# A nanobody against the dinitrogenase iron-molybdenum cofactor protein

A leucine in one of the target's helices lay within reach of every CDR loop of the starting nanobody. Around it, the dinitrogenase iron-molybdenum cofactor protein offered a mix of nonpolar side chains, exposed backbone and charges. The structures and effects described here came from a computational model, and are plausible but unverified predictions.

Target sequence: MSMKVAIACTLGKVAEHFGYCEKFVIYEIEAGKIKSKEEVKNPGHVPGYLPKFLKEKGVDIVIAGGIGPRAINLLNSFNIKVISRVSGNEKEVIENFLKGELKEMSRSCKE

Starting nanobody: EVQLVESGGGLVQAGGSLRLSCVASGITIKNPLMAWYRQPPGNERDWVATIILDLTTYADSVKGRFTVSRDNAKNTLYLQMNSLEPEDTATYYCWDYKYDIWGQGTLVTVSS

Residues were numbered sequentially along each chain, without an antibody numbering scheme. Each candidate was compared with the parent, the best design up to that point.

## CDR2 and the edge of CDR1

I52P replaced a CDR2 isoleucine that rested against target M3, F97 and L98. The binder with I52P was predicted to be a much weaker hit than the parent. No reliable pose emerged, perhaps because proline both covered less of this nonpolar patch and constrained the backbone.

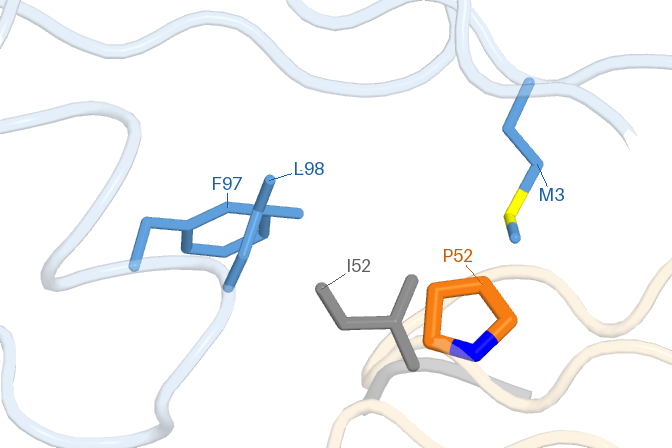
I52P overlaid on the parent's pose near target M3, F97 and L98, with the old side chain gray, the new one orange and target residues blue. In every panel, a dashed line is a polar contact in that particular model; a bond that most other predictions lack is treated as absent in the text.

K30E reversed the charge of a CDR1 lysine that only grazed target G100. The computed verdict for binding was severe impairment. The model could not place the binder with confidence, which so faint a contact did not explain.

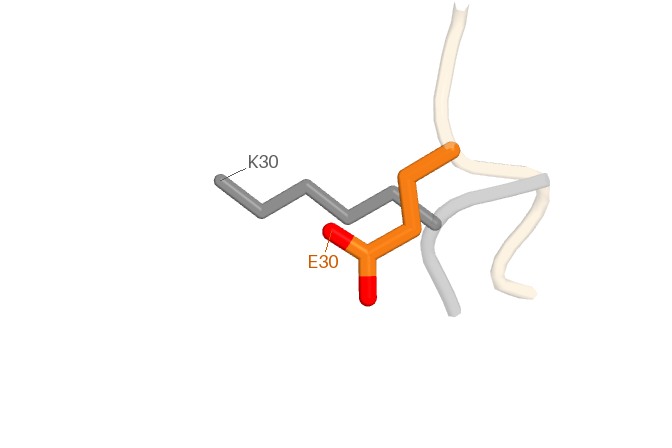
K30E overlaid on the parent's pose, with no target residue close enough to draw.

D54Q changed the CDR2 aspartate that formed a salt bridge with target K81. The predicted call was that binding went sharply down. The pose became uncertain, possibly because glutamine can hydrogen-bond but has no charge to pair with lysine.

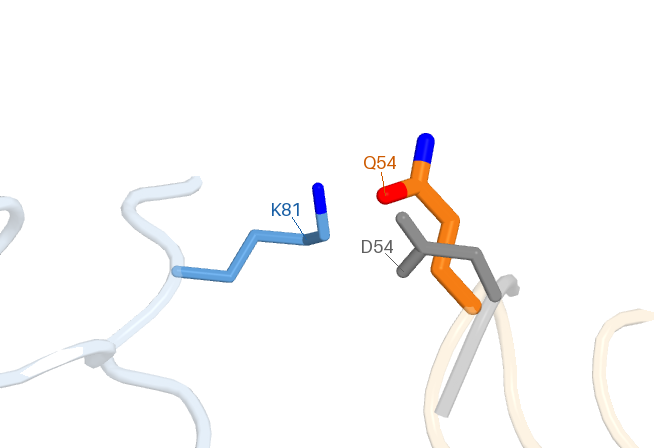
D54Q overlaid on the parent's pose beside target K81.

D54W put tryptophan in place of the same partner of target K81. This binder was expected to bind far less avidly than the parent. It found no dependable pose, suggesting that aromatic bulk was no substitute for the charge pair.

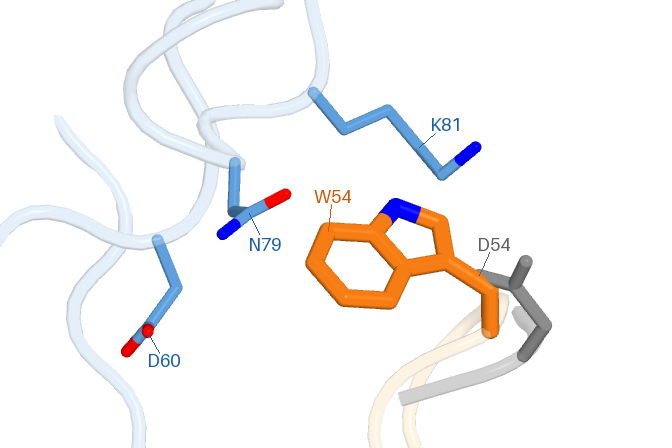
D54W overlaid on the parent's pose near target D60, N79 and K81.

L55F enlarged a CDR2 leucine that leaned on target I61. In the model, the edit disfavored binding. The ring reached target M3, D60, I61 and K81, while binder T50 lost its packing on target M3. Touching more residues did not mean fitting better, and the rigid ring may have shifted the loop.

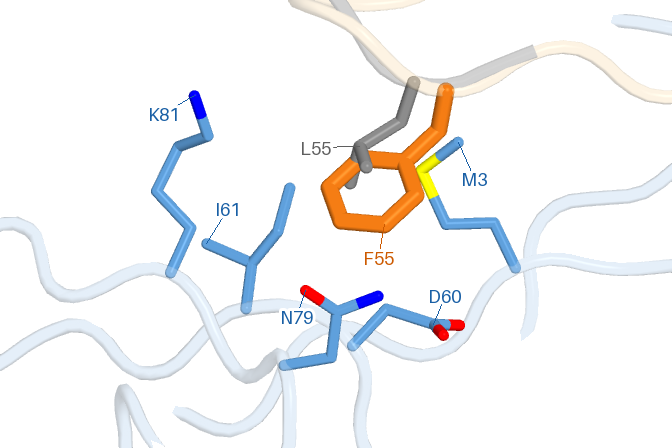
L55F among target M3, D60, I61, N79 and K81.

## CDR3 and the target's helix

K98H altered a CDR3 lysine that lay against target K99 and E101 and made a salt bridge with the latter. With histidine, the target was predicted to be held much more weakly. No trustworthy pose remained. Histidine is shorter and mostly neutral, so it probably could not maintain the bridge.

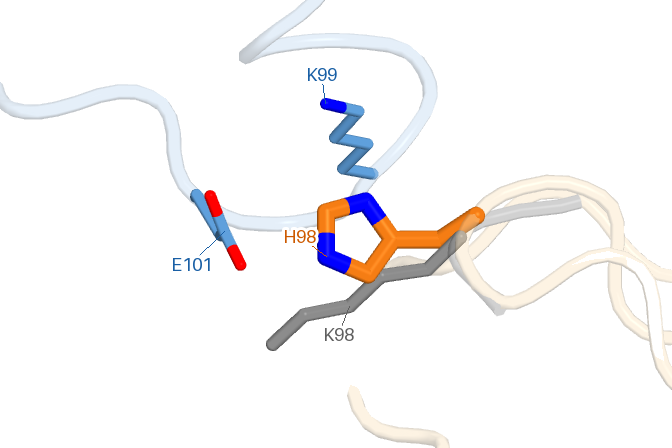
K98H overlaid on the parent's pose near target K99 and E101.

W95N exchanged the CDR3 tryptophan covering target G32 for asparagine. The result was a far weaker predicted hit, without a settled pose. Glycine leaves its backbone open to a flat ring, and a small amide probably covered it poorly.

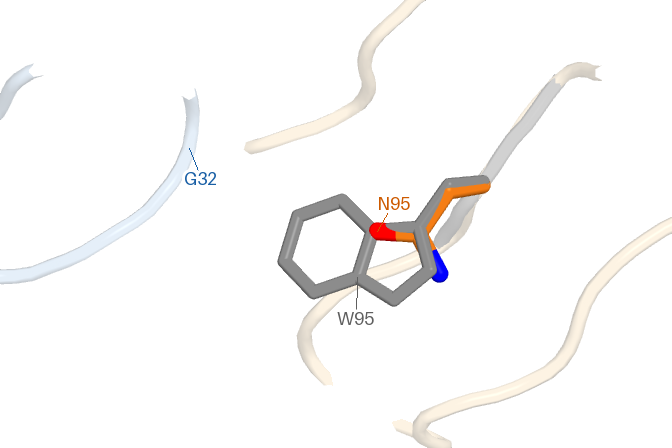
W95N overlaid on the parent's pose beside target G32.

Y97E replaced a CDR3 tyrosine that hydrogen-bonded to target E95 and packed against target L98 and K99. The modelled verdict was a large impairment, with the binder's placement unresolved. Losing the ring likely cost the packing, and an acid near target E95 may have added repulsion.

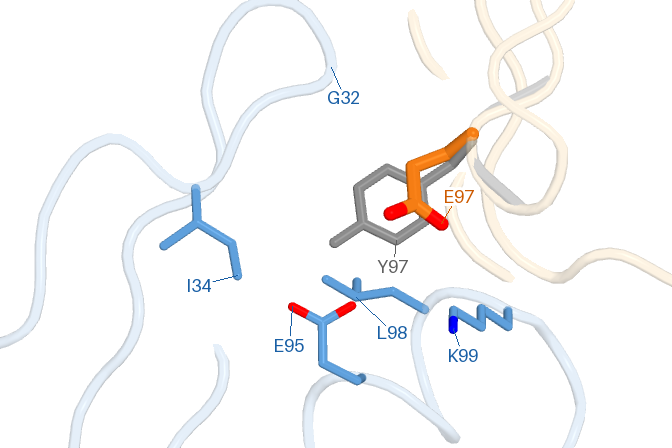
Y97E overlaid on the parent's pose near target G32, I34, E95, L98 and K99.

## Around the target's N-terminus and helix

T50G stripped the side chain from a CDR2 threonine that touched target M3 and hydrogen-bonded to the backbone of target G32. Predicted binding was steeply down, and no pose was convincing. Lost contacts or a looser binder backbone could have been responsible.

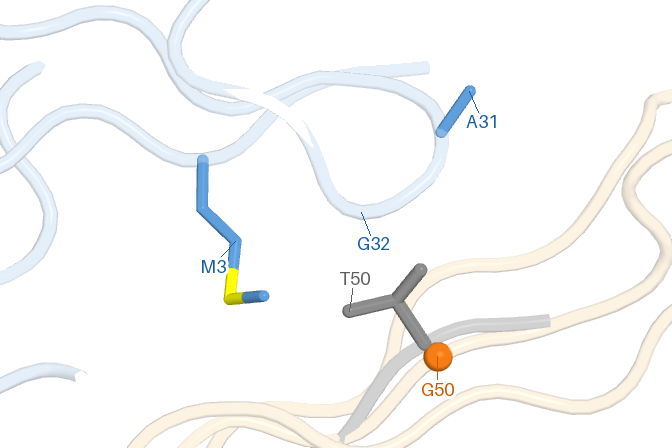
T50G overlaid on the parent's pose near target M3, A31 and G32.

Y97D substituted aspartate for the tyrosine lying against target E95, L98 and K99. The binder was expected to bind much less avidly than the parent. It had no secure pose, and like glutamate, aspartate presumably could not replace the ring and its hydroxyl.

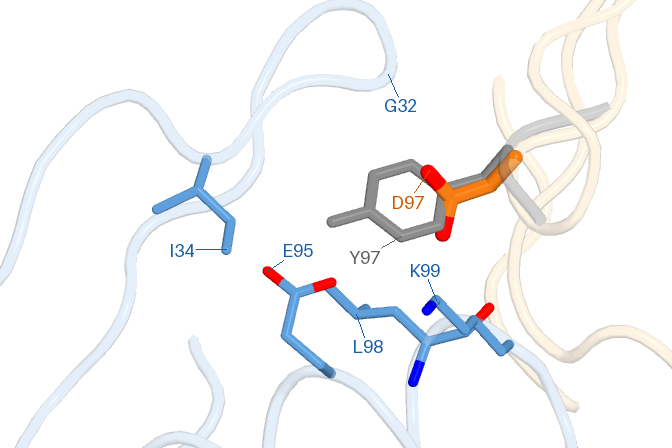
Y97D overlaid on the parent's pose near target G32, I34, E95, L98 and K99.

T57L changed a CDR2 threonine that sat against target M1 and M3. The edit strongly disfavored binding in the model, which gave no reliable pose. Neighboring methionines might seem to suit leucine, but its branched, wholly nonpolar side chain may have fitted this partly polar edge badly.

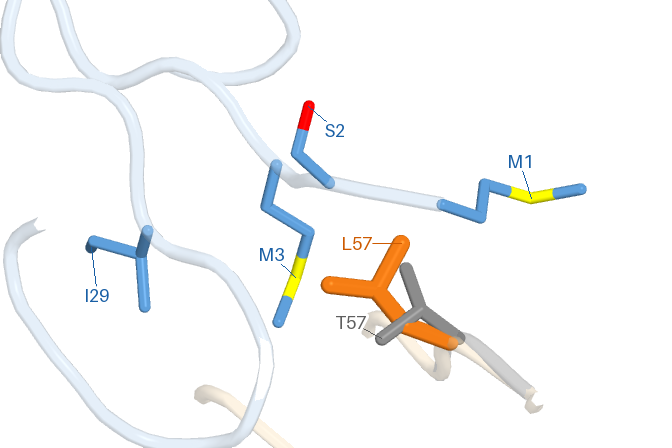
T57L overlaid on the parent's pose near target M1, S2, M3 and I29.

## CDR1 and CDR3 at the end of the helix

P32G replaced a CDR1 proline that brushed target L98, K99 and G100. With this edit, the target was predicted to be held more tightly. Glycine made the same faint contacts, but binder Y97 gained packing against target E95. The benefit was probably indirect, with a freer CDR1 letting nearby residues settle. This candidate became the parent.

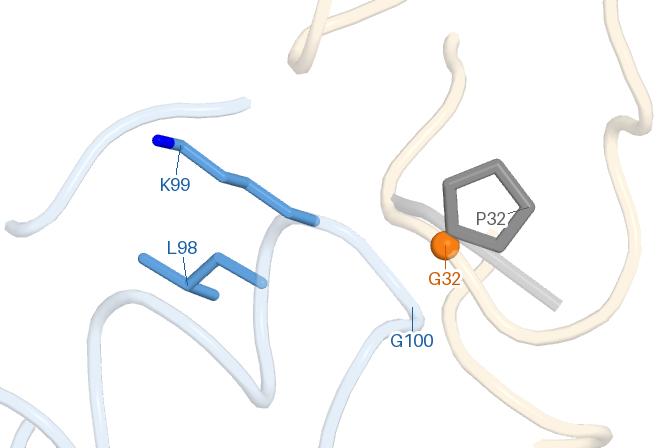
P32G beside target L98, K99 and G100.

Y97S shrank the tyrosine that now packed on target E95, L98 and K99 while still hydrogen-bonding to E95. The binder was a much weaker predicted hit than the new parent, and its pose was doubtful. Serine is uncharged, so the shared problem at this position was probably loss of the ring and its reach, beyond any repulsion.

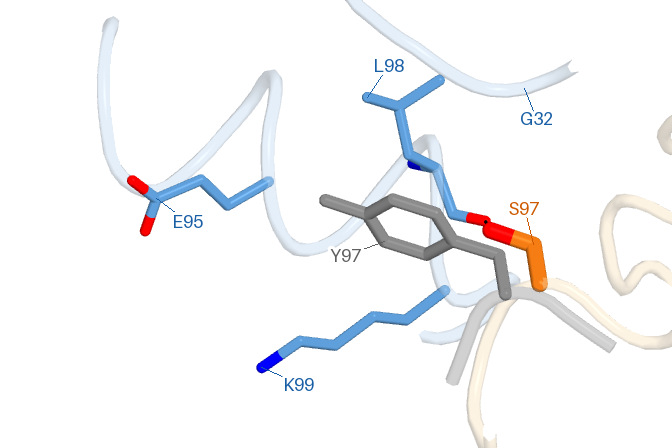
Y97S near target G32, E95, L98 and K99.

## CDR2 along the target's strands

L55G removed the leucine side chain, which in this parent touched target D60 and I61. The computed verdict was impairment. Glycine only skimmed target M3, and binder T50 again lost its packing there. Together with L55F, this suggested that the spot suited a medium-sized aliphatic side chain.

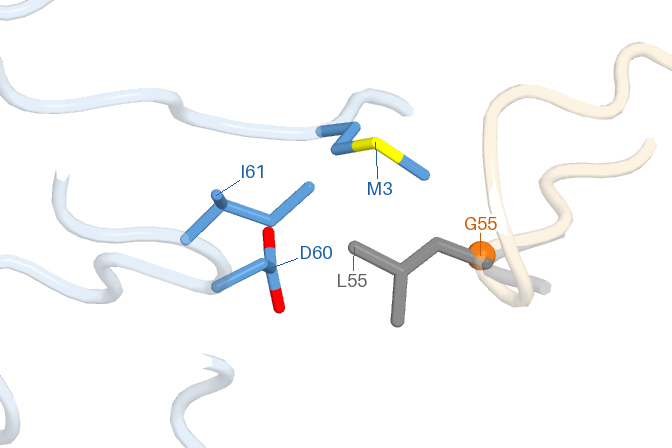
L55G near target M3, D60 and I61.

D54V put valine in place of the aspartate paired with target K81. The predicted call was that binding went down. Valine made no lasting contact with the target. All the replacements tried here lacked the negative charge, pointing to the salt bridge as the useful feature.

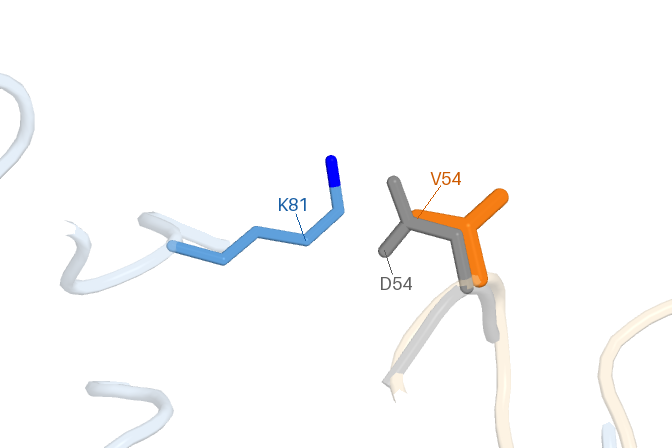
D54V beside target K81.

L53S replaced a CDR2 leucine that nestled against target K81 and F97. This binder was expected to bind far less avidly than the parent. It could not be placed reliably, likely because small, polar serine left the phenyl ring and the lysine's hydrocarbon stem uncovered.

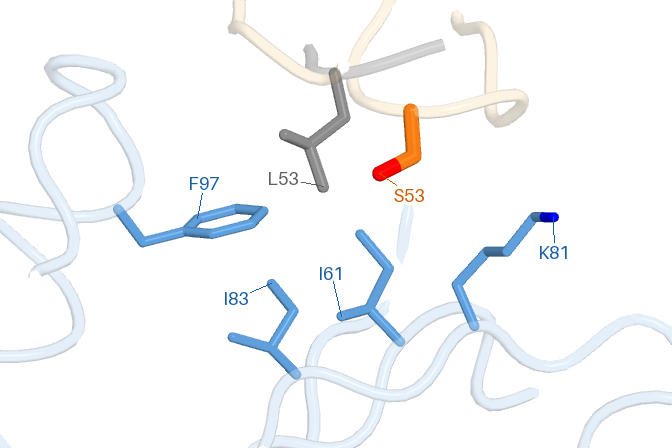
L53S near target I61, K81, I83 and F97.

T57R lengthened the threonine that rested on target M1 and M3. In the model, the edit favored binding. Arginine packed along target M1, S2 and M3, hydrogen-bonded to the backbone of S2 and formed a salt bridge with target D60, although binder T50 lost its packing on target M3. Unlike leucine, arginine offered a flexible stem with a charged tip, which apparently matched this mixed surface. The candidate became the parent, carrying P32G/T57R.

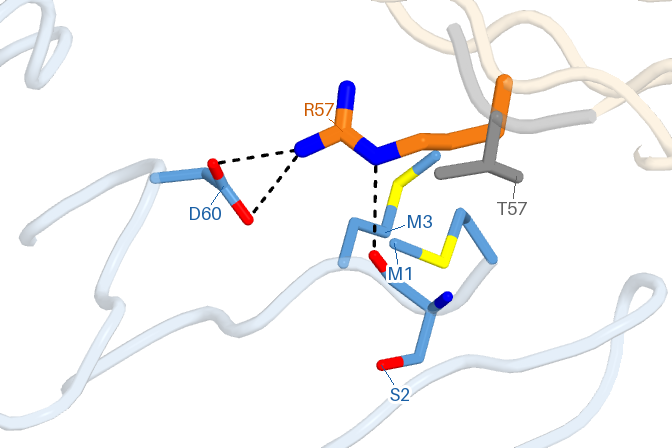
T57R with target M1, S2, M3 and D60.

## CDR3 against the helix

Y97D was tried on this parent, whose tyrosine hydrogen-bonded to target E95 and lay against target L98 and K99. The target was predicted to be held far more weakly. Again no credible pose appeared, suggesting that the gains elsewhere could not make up for the ring.

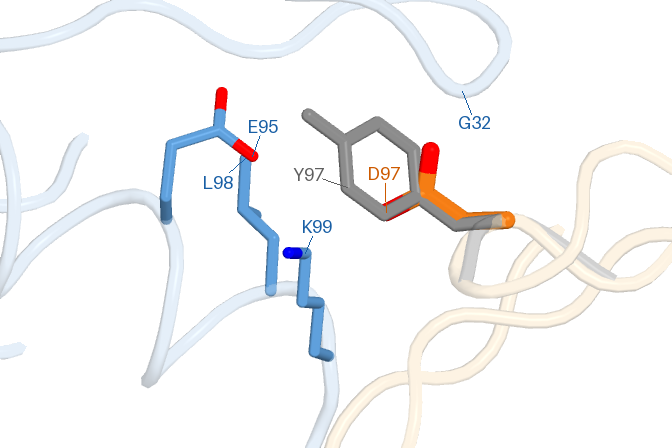
Y97D overlaid on the parent's pose near target G32, E95, L98 and K99.

## The whole interface

The best design carried P32G/T57R. It was predicted to bind far better than the starting nanobody, and its interface was modelled with confidence.

Final nanobody: EVQLVESGGGLVQAGGSLRLSCVASGITIKNGLMAWYRQPPGNERDWVATIILDLTRYADSVKGRFTVSRDNAKNTLYLQMNSLEPEDTATYYCWDYKYDIWGQGTLVTVSS

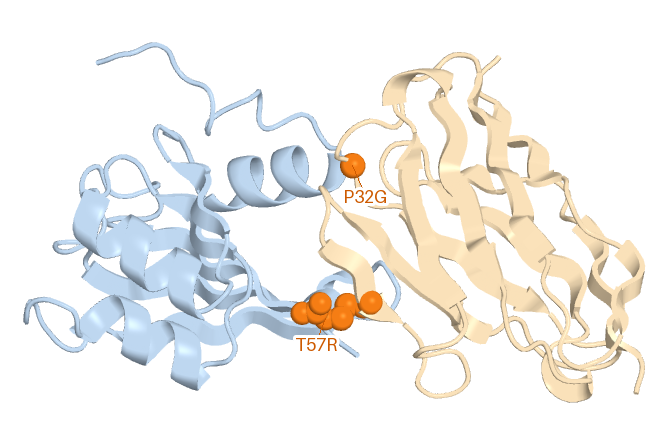
The final complex, with the target pale blue, the binder pale orange and the side chains that differ from the start as orange spheres.

The predictions favored nonpolar cover for target M3, I61, F97 and L98, supplied by aliphatic binder residues I52, L53 and L55. They favored aromatic rings in CDR3, with W95 over target G32 and Y97 along the helix, bonded to target E95. Binder L33 also paired its backbone with target L98, and framework residues Y37 and W47 met target A31, though none of these was edited.

Around that core, the model preferred complementary charges: binder D54 for target K81, binder K98 for target E101, and binder R57 for target D60. It also preferred glycine to proline at binder position 32, and retaining binder T50 and K30, the latter for unclear reasons.

By these predictions, the changes to avoid were removing those charges, trading the rings for small or acidic side chains, shrinking the CDR2 leucines, and placing proline at binder position 52, phenylalanine at 55 or leucine at 57.